# Designing a minibinder against the tRNA methyltransferase TrmJ

Target, TrmJ from Alphaproteobacteria (possibly a single domain): MTTESVPLLPRPIVILVEPQLAENIGMTARAMANFGLSELRLVAPKGGWPKKGVRETASGATHVLDGARIHATVGEAVADLHYLLATTARERGQMKRVFAPEDAMREVAARGGAGERVGILFGRERVGLSNDEVSLADAIVTFPVAPDYSSLNLAQSVLLLAYEWRRAAGLAVLPFDGGMRSPPAAREAVLSLFESLEGALDAAGYYPPEKRGGMVRNMRDMFHRMQMTEQDVRSLRGALRALARRPEES

Starting binder, 91 residues: SNEAPVEFLKLLMRYQIRLMARFLNAPPDEVSEEDIEDMKQLYRLLKRMYKLLMTEYNLDEETKKELKELFKSLKKEYKKFEKKFKKKKKR

This is the structural model for those sequences.
């Protein structure tokens, strides 16, 4: 009854990739509950799910655990998202936008207010996210940690971002829904487009084999920066089909 | 590295130029409303891609000149295409 916009501000989705330790998952759920996040996704949790010890560590945040969704792959876990952040300790030679936590969560709050579903990927406790996993994201969040103590625990990283999101959400102005432009493409549509594009370019010999990985990631980064709409995906697919059907006689 | 995106944009711009030239030379009844809409949407996509690369990437001056000249050619060809296939949206 007070302000429906504040209680209805869409919350980012926390996605843990191959989390191993029950303590970290439970503490993640607790950190989420402390700051009003509720949707947790787990990609291939080590040792399976449900996992002993998680509920004890969650300290009453069982609603987050009870609602947790389990996925076999990162692609499956992010398929319905419109915007995806990846957390990483360092740059990976990509052309992605890089955020500090405060700026990242302002972006998340603004996009949620505009009706986008937003997710945040958190990597494995020791090794983090792979380059291929990061290549699925629109942007990166890095934590400004001390140089001699650069590693953050998984749940600590979630806690920091959950806090920053709560702060940003208190400052966010929710827009009225009224856009008439082609809507943003869901992650699944963008990733499916990448598969088609990469297959077509491979068949055409576009990439030198030794450079392929980096060049593919640079291409994905461009499309992420473009913020592809559903119409954009259709247009590019049409061009790719036409190019494939008519190998040049030139 | 910006090599792959730049070369891809050039590939698509050249392709659209050639395709529109074929449509301009075809009998008008062989160019559907869907073809016209497809060319419009592709042009808009390539224009956005061009602007992104020219403004947010650190391209050398030779690359910028090449992209600018190619985009100018694309824009010129699209204007011819648009003018010839202007539809009677009011009818």
């Amino acid at each position: 009854m007070t302000t429906e916009s504040v209680p209805l501000l869409p919350r980012p989705i926390v996605i843990l990739v191959e989390p191993q330790l029950a303590e970290n998952i439970g503490m993640t759920a607790r950190a989420m509950a402390n700051f009003g996040l509720s949707e947790l996704r787990l990609v291939a949790p080590k040792g399976g799910w449900p996992k002993k010890g998680v509920r004890e560590t969650a300290s009453g945040a069982t609603h987050v655990l009870d609602g947790a969704r389990i996925h076999a792959t990162v692609g499956e876990a992010v398929a319905d998202l419109h915007y995806l952040l990846a957390t990483t300790a360092r740059e990976r030679g990509q052309m992605k936008r890089v955020f500090a936590p405060e700026d990242a969560m302002r972006e998340v709050a603004a996009r949620g207010g505009a009706g986008e579903r937003v997710g945040i990927l958190f990597g494995r406790e020791r090794v983090g996210l792979s380059n291929d996993e990061v290549s699925l994201a629109d942007a990166i969040v890095t934590f400004p940690v001390a140089p001699d103590y650069s590693s953050l625990n998984l749940a600590q990283s979630v806690l920091l971002l959950a806090y920053e999101w709560r702060r940003a959400a208190g400052l966010a102005v929710l827009p009225f829904d009224g856009g008439m432009r082609s809507p943003p493409a869901a992650r699944e549509a963008v990733l499916s487009l990448f598969e088609s594009l990469e297959g077509a370019l491979d068949a055409a010999g576009y990439y030198p084999p030794e450079k392929r990985g980096g060049m593919v990631r640079n291409m994905r980064d461009m499309f992420h920066r473009m913020q592809m709409t559903e119409q954009d995906v259709r247009s590019l697919r049409g061009a790719l089909r036409a190019l494939a059907r008519r190998p040049e006689e030139s | 590295s910006n090599e792959a995106p730049v070369e891809f944009l050039k590939l698509l711009m050249r392709y659209q130029i050639r395709l529109m030239a074929r449509f301009l030379n075809a009998p008008p009844d062989e160019v559907s409303e869907e073809d016209i809409e497809d060319m419009k949407q592709l042009y808009r996509l390539l224009k956005r891609m061009y602007k992104l690369l020219m403004t947010e990437y650190n391209l050398d001056e030779e690359t910028k000149k090449e992209l600018k000249e190619l985009f100018k050619s694309l824009k010129k060809e699209y204007k011819k295409f648009e003018k010839k296939f202007k539809k009677k949206k009011k009818r």

The site on this tRNA (cytidine/uridine-2'-O-)-methyltransferase is mostly helical. Its hydrophobic middle includes L197, M219, M222, F223, M226 and L236, with Y206, R225, Q231 and D232 nearby. The binder meets it with helices 1 and 2. Residues numbered above 91 always belong to the target, and the rest to the binder.

All structures and effects on binding here are a model's predictions, presumably reasonable but not measured. Each variant is made from, and compared with, the best design so far, called the incumbent.

## The hydrophobic middle and its rim

What does A4G/P5L/F8A, early in helix 1, do?

Result: The predicted effect is strongly negative, and the variant cannot be placed reliably on the target. In the starting binder, F8 lies against target L197, M219, F223 and L236, with A4 and P5 also touching M219. Alanine would leave the ring's space largely empty, a plausible cause, though three edits come together.

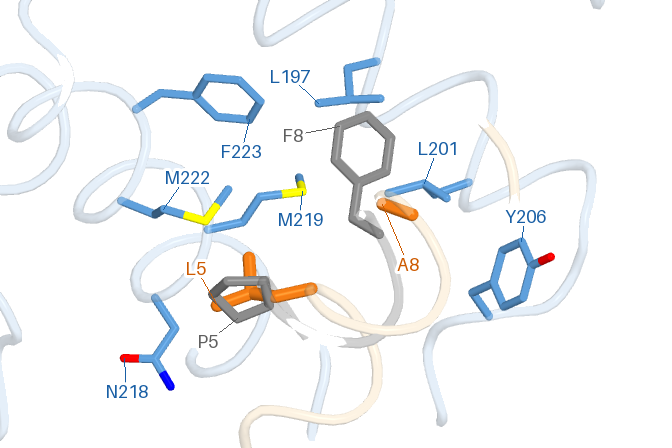
F8A and P5L near target L197, M219 and F223, with old side chains in gray, new ones in orange and target residues in blue. Dashes in these pictures mark polar contacts in a single prediction; the text goes by what most predictions agree on, which may be fewer bonds.

How does Q41A/L52I/E56I, all in helix 2, compare?

Result: Its predicted effect is negative. A41 still touches target Q231, and I52 reaches M226 as well as R225. I56 rests against R225 but cannot form the salt bridge that E56 makes, while S1 loses its backbone hydrogen bond to N218. New contacts elsewhere apparently do not compensate.

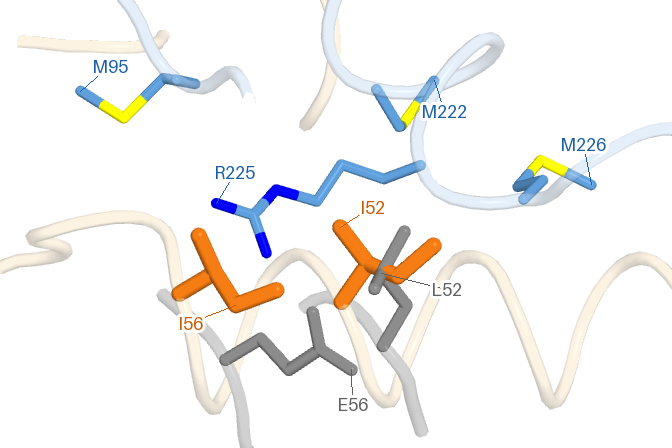
L52I and E56I beside target M222, R225 and M226.

## Around Y206, R225 and Q231

What happens with E7R/N25K in helix 1?

Result: The predicted effect is positive, and this variant becomes the incumbent. E7 only leans on target Y206, whereas R7 also hydrogen-bonds to its backbone, as arginine's long, donor-rich side chain allows. Binder E3 gains contact with M215. Position 25 has no lasting target contact before or after, so R7 is the likelier contributor.

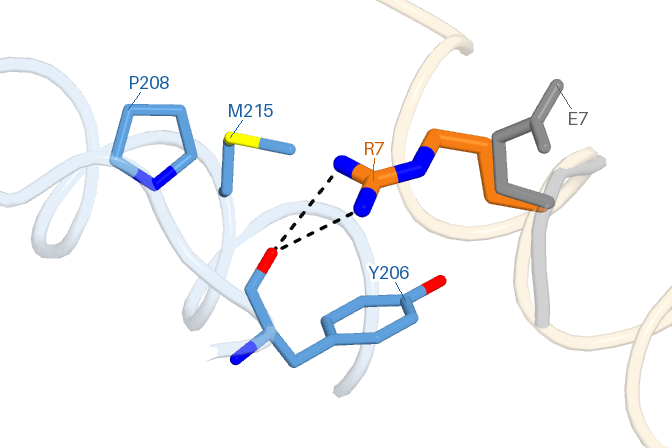
E7R near target Y206, P208 and M215.

And R7K/R22E/L52Q, spread over helices 1 and 2?

Result: Here the predicted effect is strongly negative. K7 keeps its charge and touches target Y206, but the hydrogen bond disappears. E22 gives up a salt bridge that R22 makes with E249 in this incumbent. Q52 hydrogen-bonds to the M222 backbone, yet puts a polar group where leucine lies among methionines. Any of these could be costly.

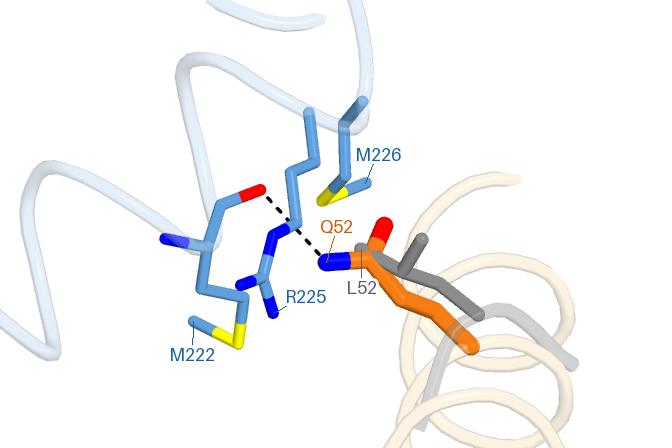
L52Q among target M222, R225 and M226.

What follows from A4R in helix 1 with M49L in helix 2?

Result: A strongly negative effect is predicted, with no dependable binding pose. A4 sits against target M215 and M219, where arginine may be too bulky. M49 touches M222 and M226, and branched leucine may fit them less well than flexible methionine.

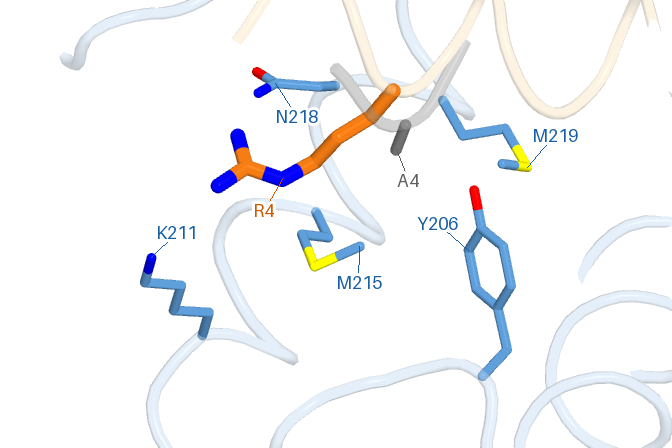
A4R near target Y206, M215 and M219.

How does F8L/E56A fare?

Result: The pair has a strongly negative predicted effect. L8 retains contact with target L197, M219 and F223 but falls short of L236. A56 merely grazes R225, so the salt bridge is gone. Shortening these side chains probably loosens both the middle and the rim.

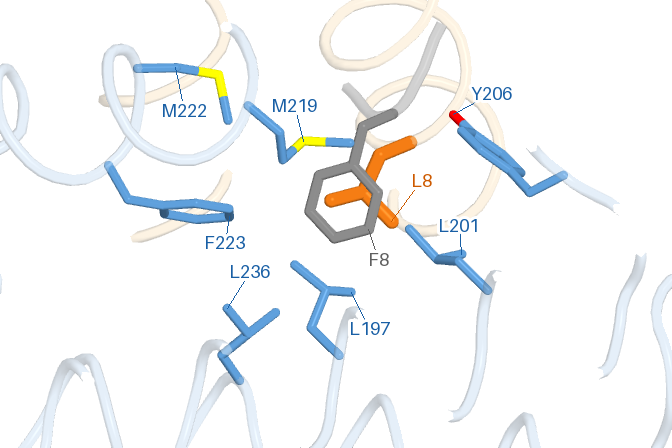
F8L among target L197, M219, F223 and L236.

What about Q41E/L42Y/E56M along helix 2?

Result: The prediction is for a strongly negative effect. E41 still touches target Q231, and Y42 meets A239 more firmly than leucine does. Uncharged M56, however, only brushes R225. Losing that salt bridge is a recurring suspect, though never an isolated one.

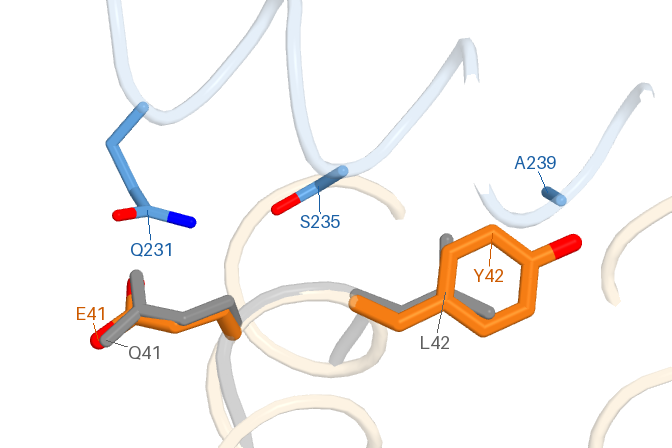
Q41E and L42Y facing target Q231, S235 and A239.

## The start of helix 1 and the neighboring helix 2 face

What does A4G/P5E/L11I in helix 1 bring?

Result: This combination has a positive predicted effect and takes over as the incumbent. G4 keeps the backbone hydrogen bond to target Y206 while giving up alanine's contacts with M215 and M219. E5 preserves proline's contacts with N218, M219 and M222 and adds a modelled hydrogen bond to the M219 backbone, which may help. I11 lightly touches Y206 and L243, where L11 has no lasting contact. Since G4 is tolerated here, P5L or F8A more likely explains the loss with A4G/P5L/F8A.

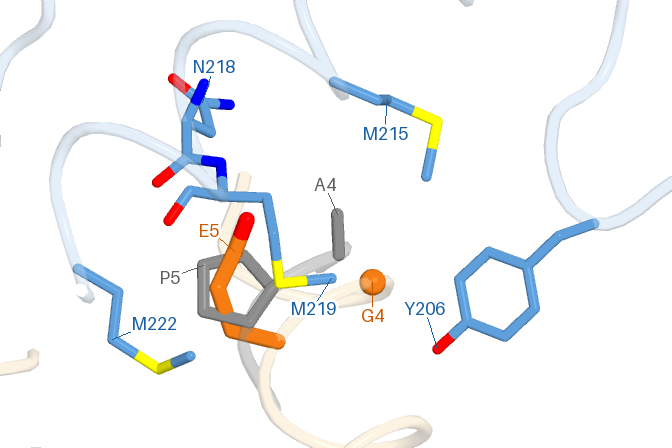
P5E and A4G beside target Y206, N218, M219 and M222.

How does the binder respond to E5A/F8Y/R48K?

Result: The predicted effect is strongly negative, and no trustworthy pose emerges. Alanine removes most of the side chain with which E5 meets target M219. Tyrosine would push a hydroxyl into the hydrophobic pocket of F8. In helix 2, R48 both pairs with D232 and hydrogen-bonds to the M226 backbone, a double role that lysine may not manage.

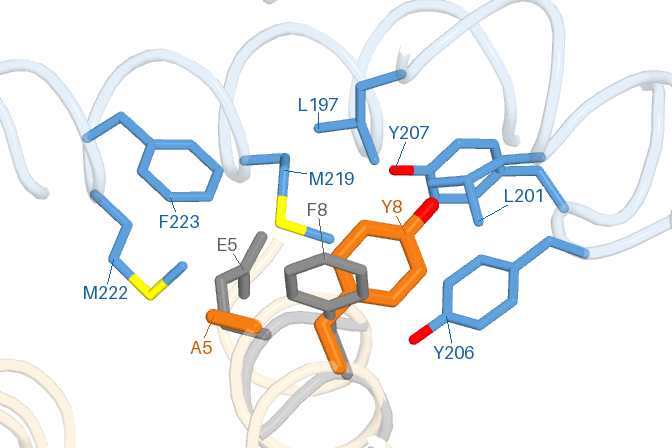
F8Y and E5A, overlaid on the earlier design's pose, near target L197, M219 and F223.

What comes of E5W/R22P in helix 1?

Result: Strongly negative is the predicted effect, with the binder's placement uncertain. Tryptophan may crowd the spot that E5 occupies against target N218, M219 and M222. Replacing R22, which in this incumbent lies near the like-charged R246, could ease repulsion, but proline tends to disrupt a helix.

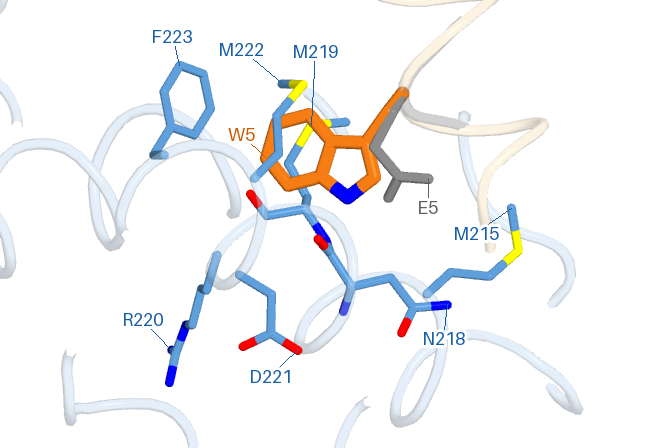
E5W, overlaid on the earlier design's pose, near target N218, M219 and M222.

What is the effect of F8W/R48Y/Y57L?

Result: It is predicted to be strongly negative, leaving no convincing pose. Tryptophan may overfill the pocket of F8, which now includes target L240. Tyrosine cannot replace the charge pairing of R48 with D232. Leucine would also shorten Y57, a loop residue touching M95 and M222.

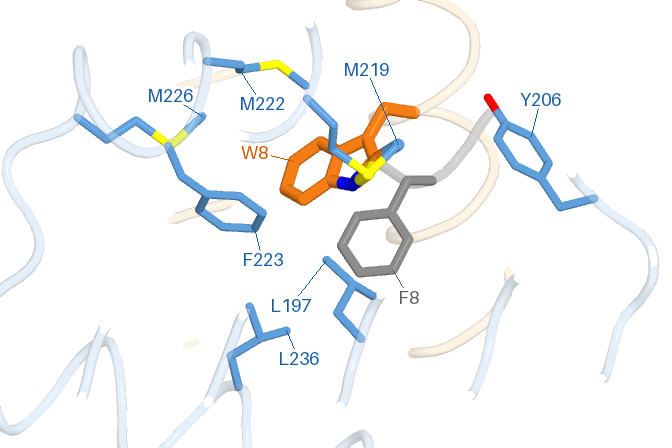
F8W amid target L197, M219, F223 and L236.

And F8D/R48S/E56I?

Result: These edits also carry a strongly negative predicted effect, and the model finds no reliable arrangement. Aspartate would bury a charge among the target's hydrophobic side chains. S48 and I56 remove the charges that pair with D232 and R225.

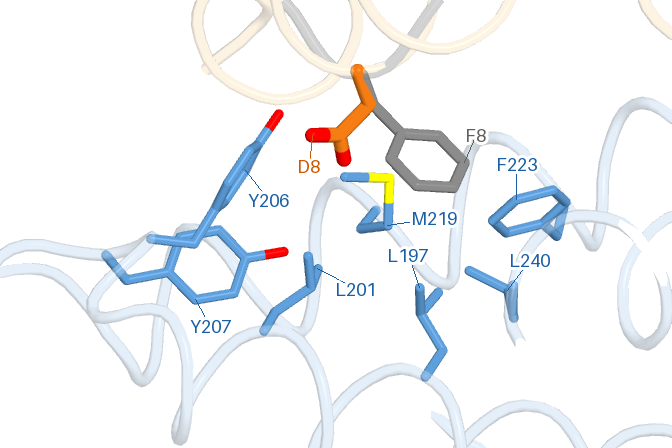
F8D, overlaid on the earlier design's pose, near target L197, F223 and L240.

## Helix 2 and the outlying positions

What does L19V/P27D/Q41N do, across helix 1, a loop and helix 2?

Result: With a positive predicted effect, it becomes the incumbent. N41 touches target Q231 just as glutamine does, and positions 19 and 27 have no lasting target contact either way. Binder R18 even loses a salt bridge with E249. The contacts do not explain the gain.

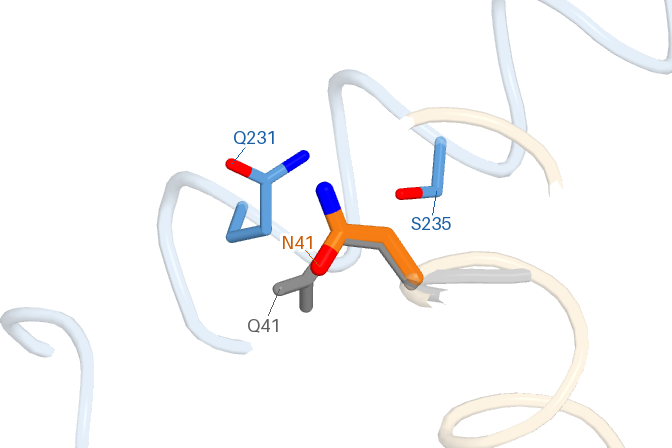
Q41N next to target Q231 and S235.

How about L45V/L52F/Y57W, in helix 2 and the loop after it?

Result: The effect is strongly negative in the prediction, and the pose is unresolved. L45 reaches target M226, D232 and L236, and valine is shorter and less suited to a helix. Larger rings may also fit poorly where L52 meets M222 and R225 and where Y57 meets M95.

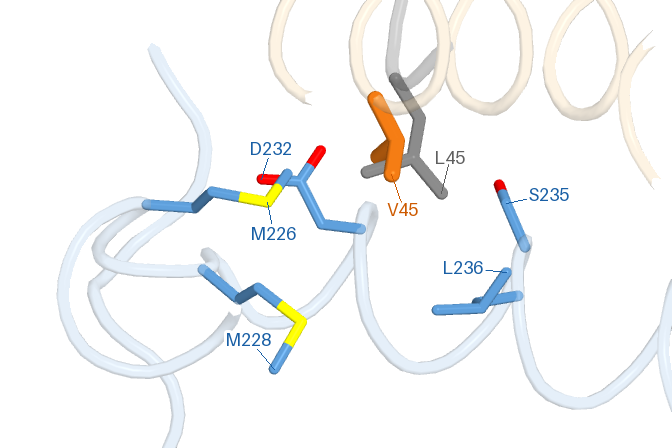
L45V near target M226, D232 and L236.

What happens with N2H near the N-terminus and K76R/K89L in helix 3?

Result: The predicted effect is about neutral, so the incumbent stays. H2 gains a contact with target M95, without evident benefit. Positions 76 and 89 make no persistent target contact before or after.

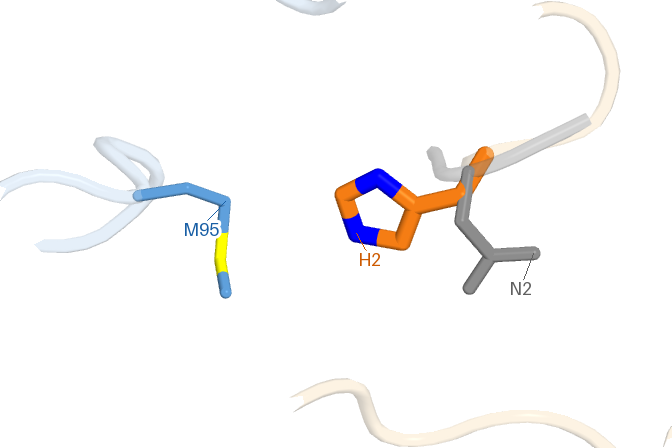
N2H beside target M95.

## The complex as a whole

The best design carries A4G/P5E/E7R/L11I/L19V/N25K/P27D/Q41N. Its predicted effect relative to the start is strongly positive, and its interface is modelled with confidence.

Final binder: SNEGEVRFLKILMRYQIRVMARFLKADPDEVSEEDIEDMKNLYRLLKRMYKLLMTEYNLDEETKKELKELFKSLKKEYKKFEKKFKKKKKR

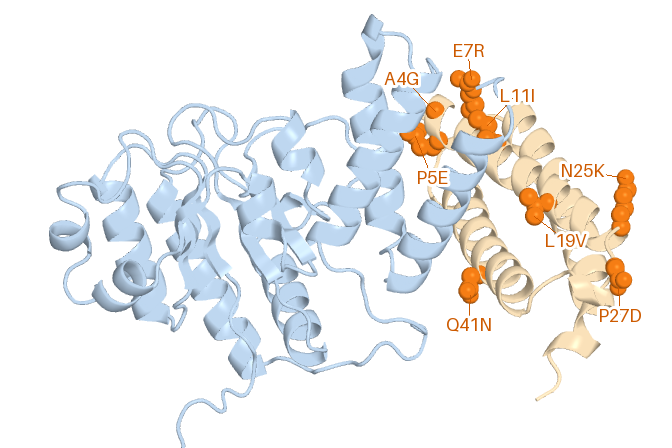
The final complex, with the target in pale blue, the binder in pale orange and side chains that differ from the start as orange spheres.

What does this target want from a binder?

The predictions favor a hydrophobic center secured by polar contacts, although grouped edits make each position's role an inference. F8 fills the pocket formed by target L197, M219, F223, L236 and L240. L45, M49, L52 and L53 cover the adjoining surface around M222 and M226, and Y15 lies against A239, A242 and L243.

At the rim, the favored choices are arginine at 7 for the Y206 backbone, arginine at 48 for D232 and the M226 backbone, and glutamate at 56 for R225. Position 4 suits a very small residue, and glutamate at 5 accompanies a predicted gain.

The predictions argue against replacing F8, whether with something smaller, larger or more polar. They also discourage removing the charge at 48 or 56, swapping lysine for R7 or R48, adding bulk at 4 or 5, reshaping the hydrophobic face of helix 2, and placing proline at 22.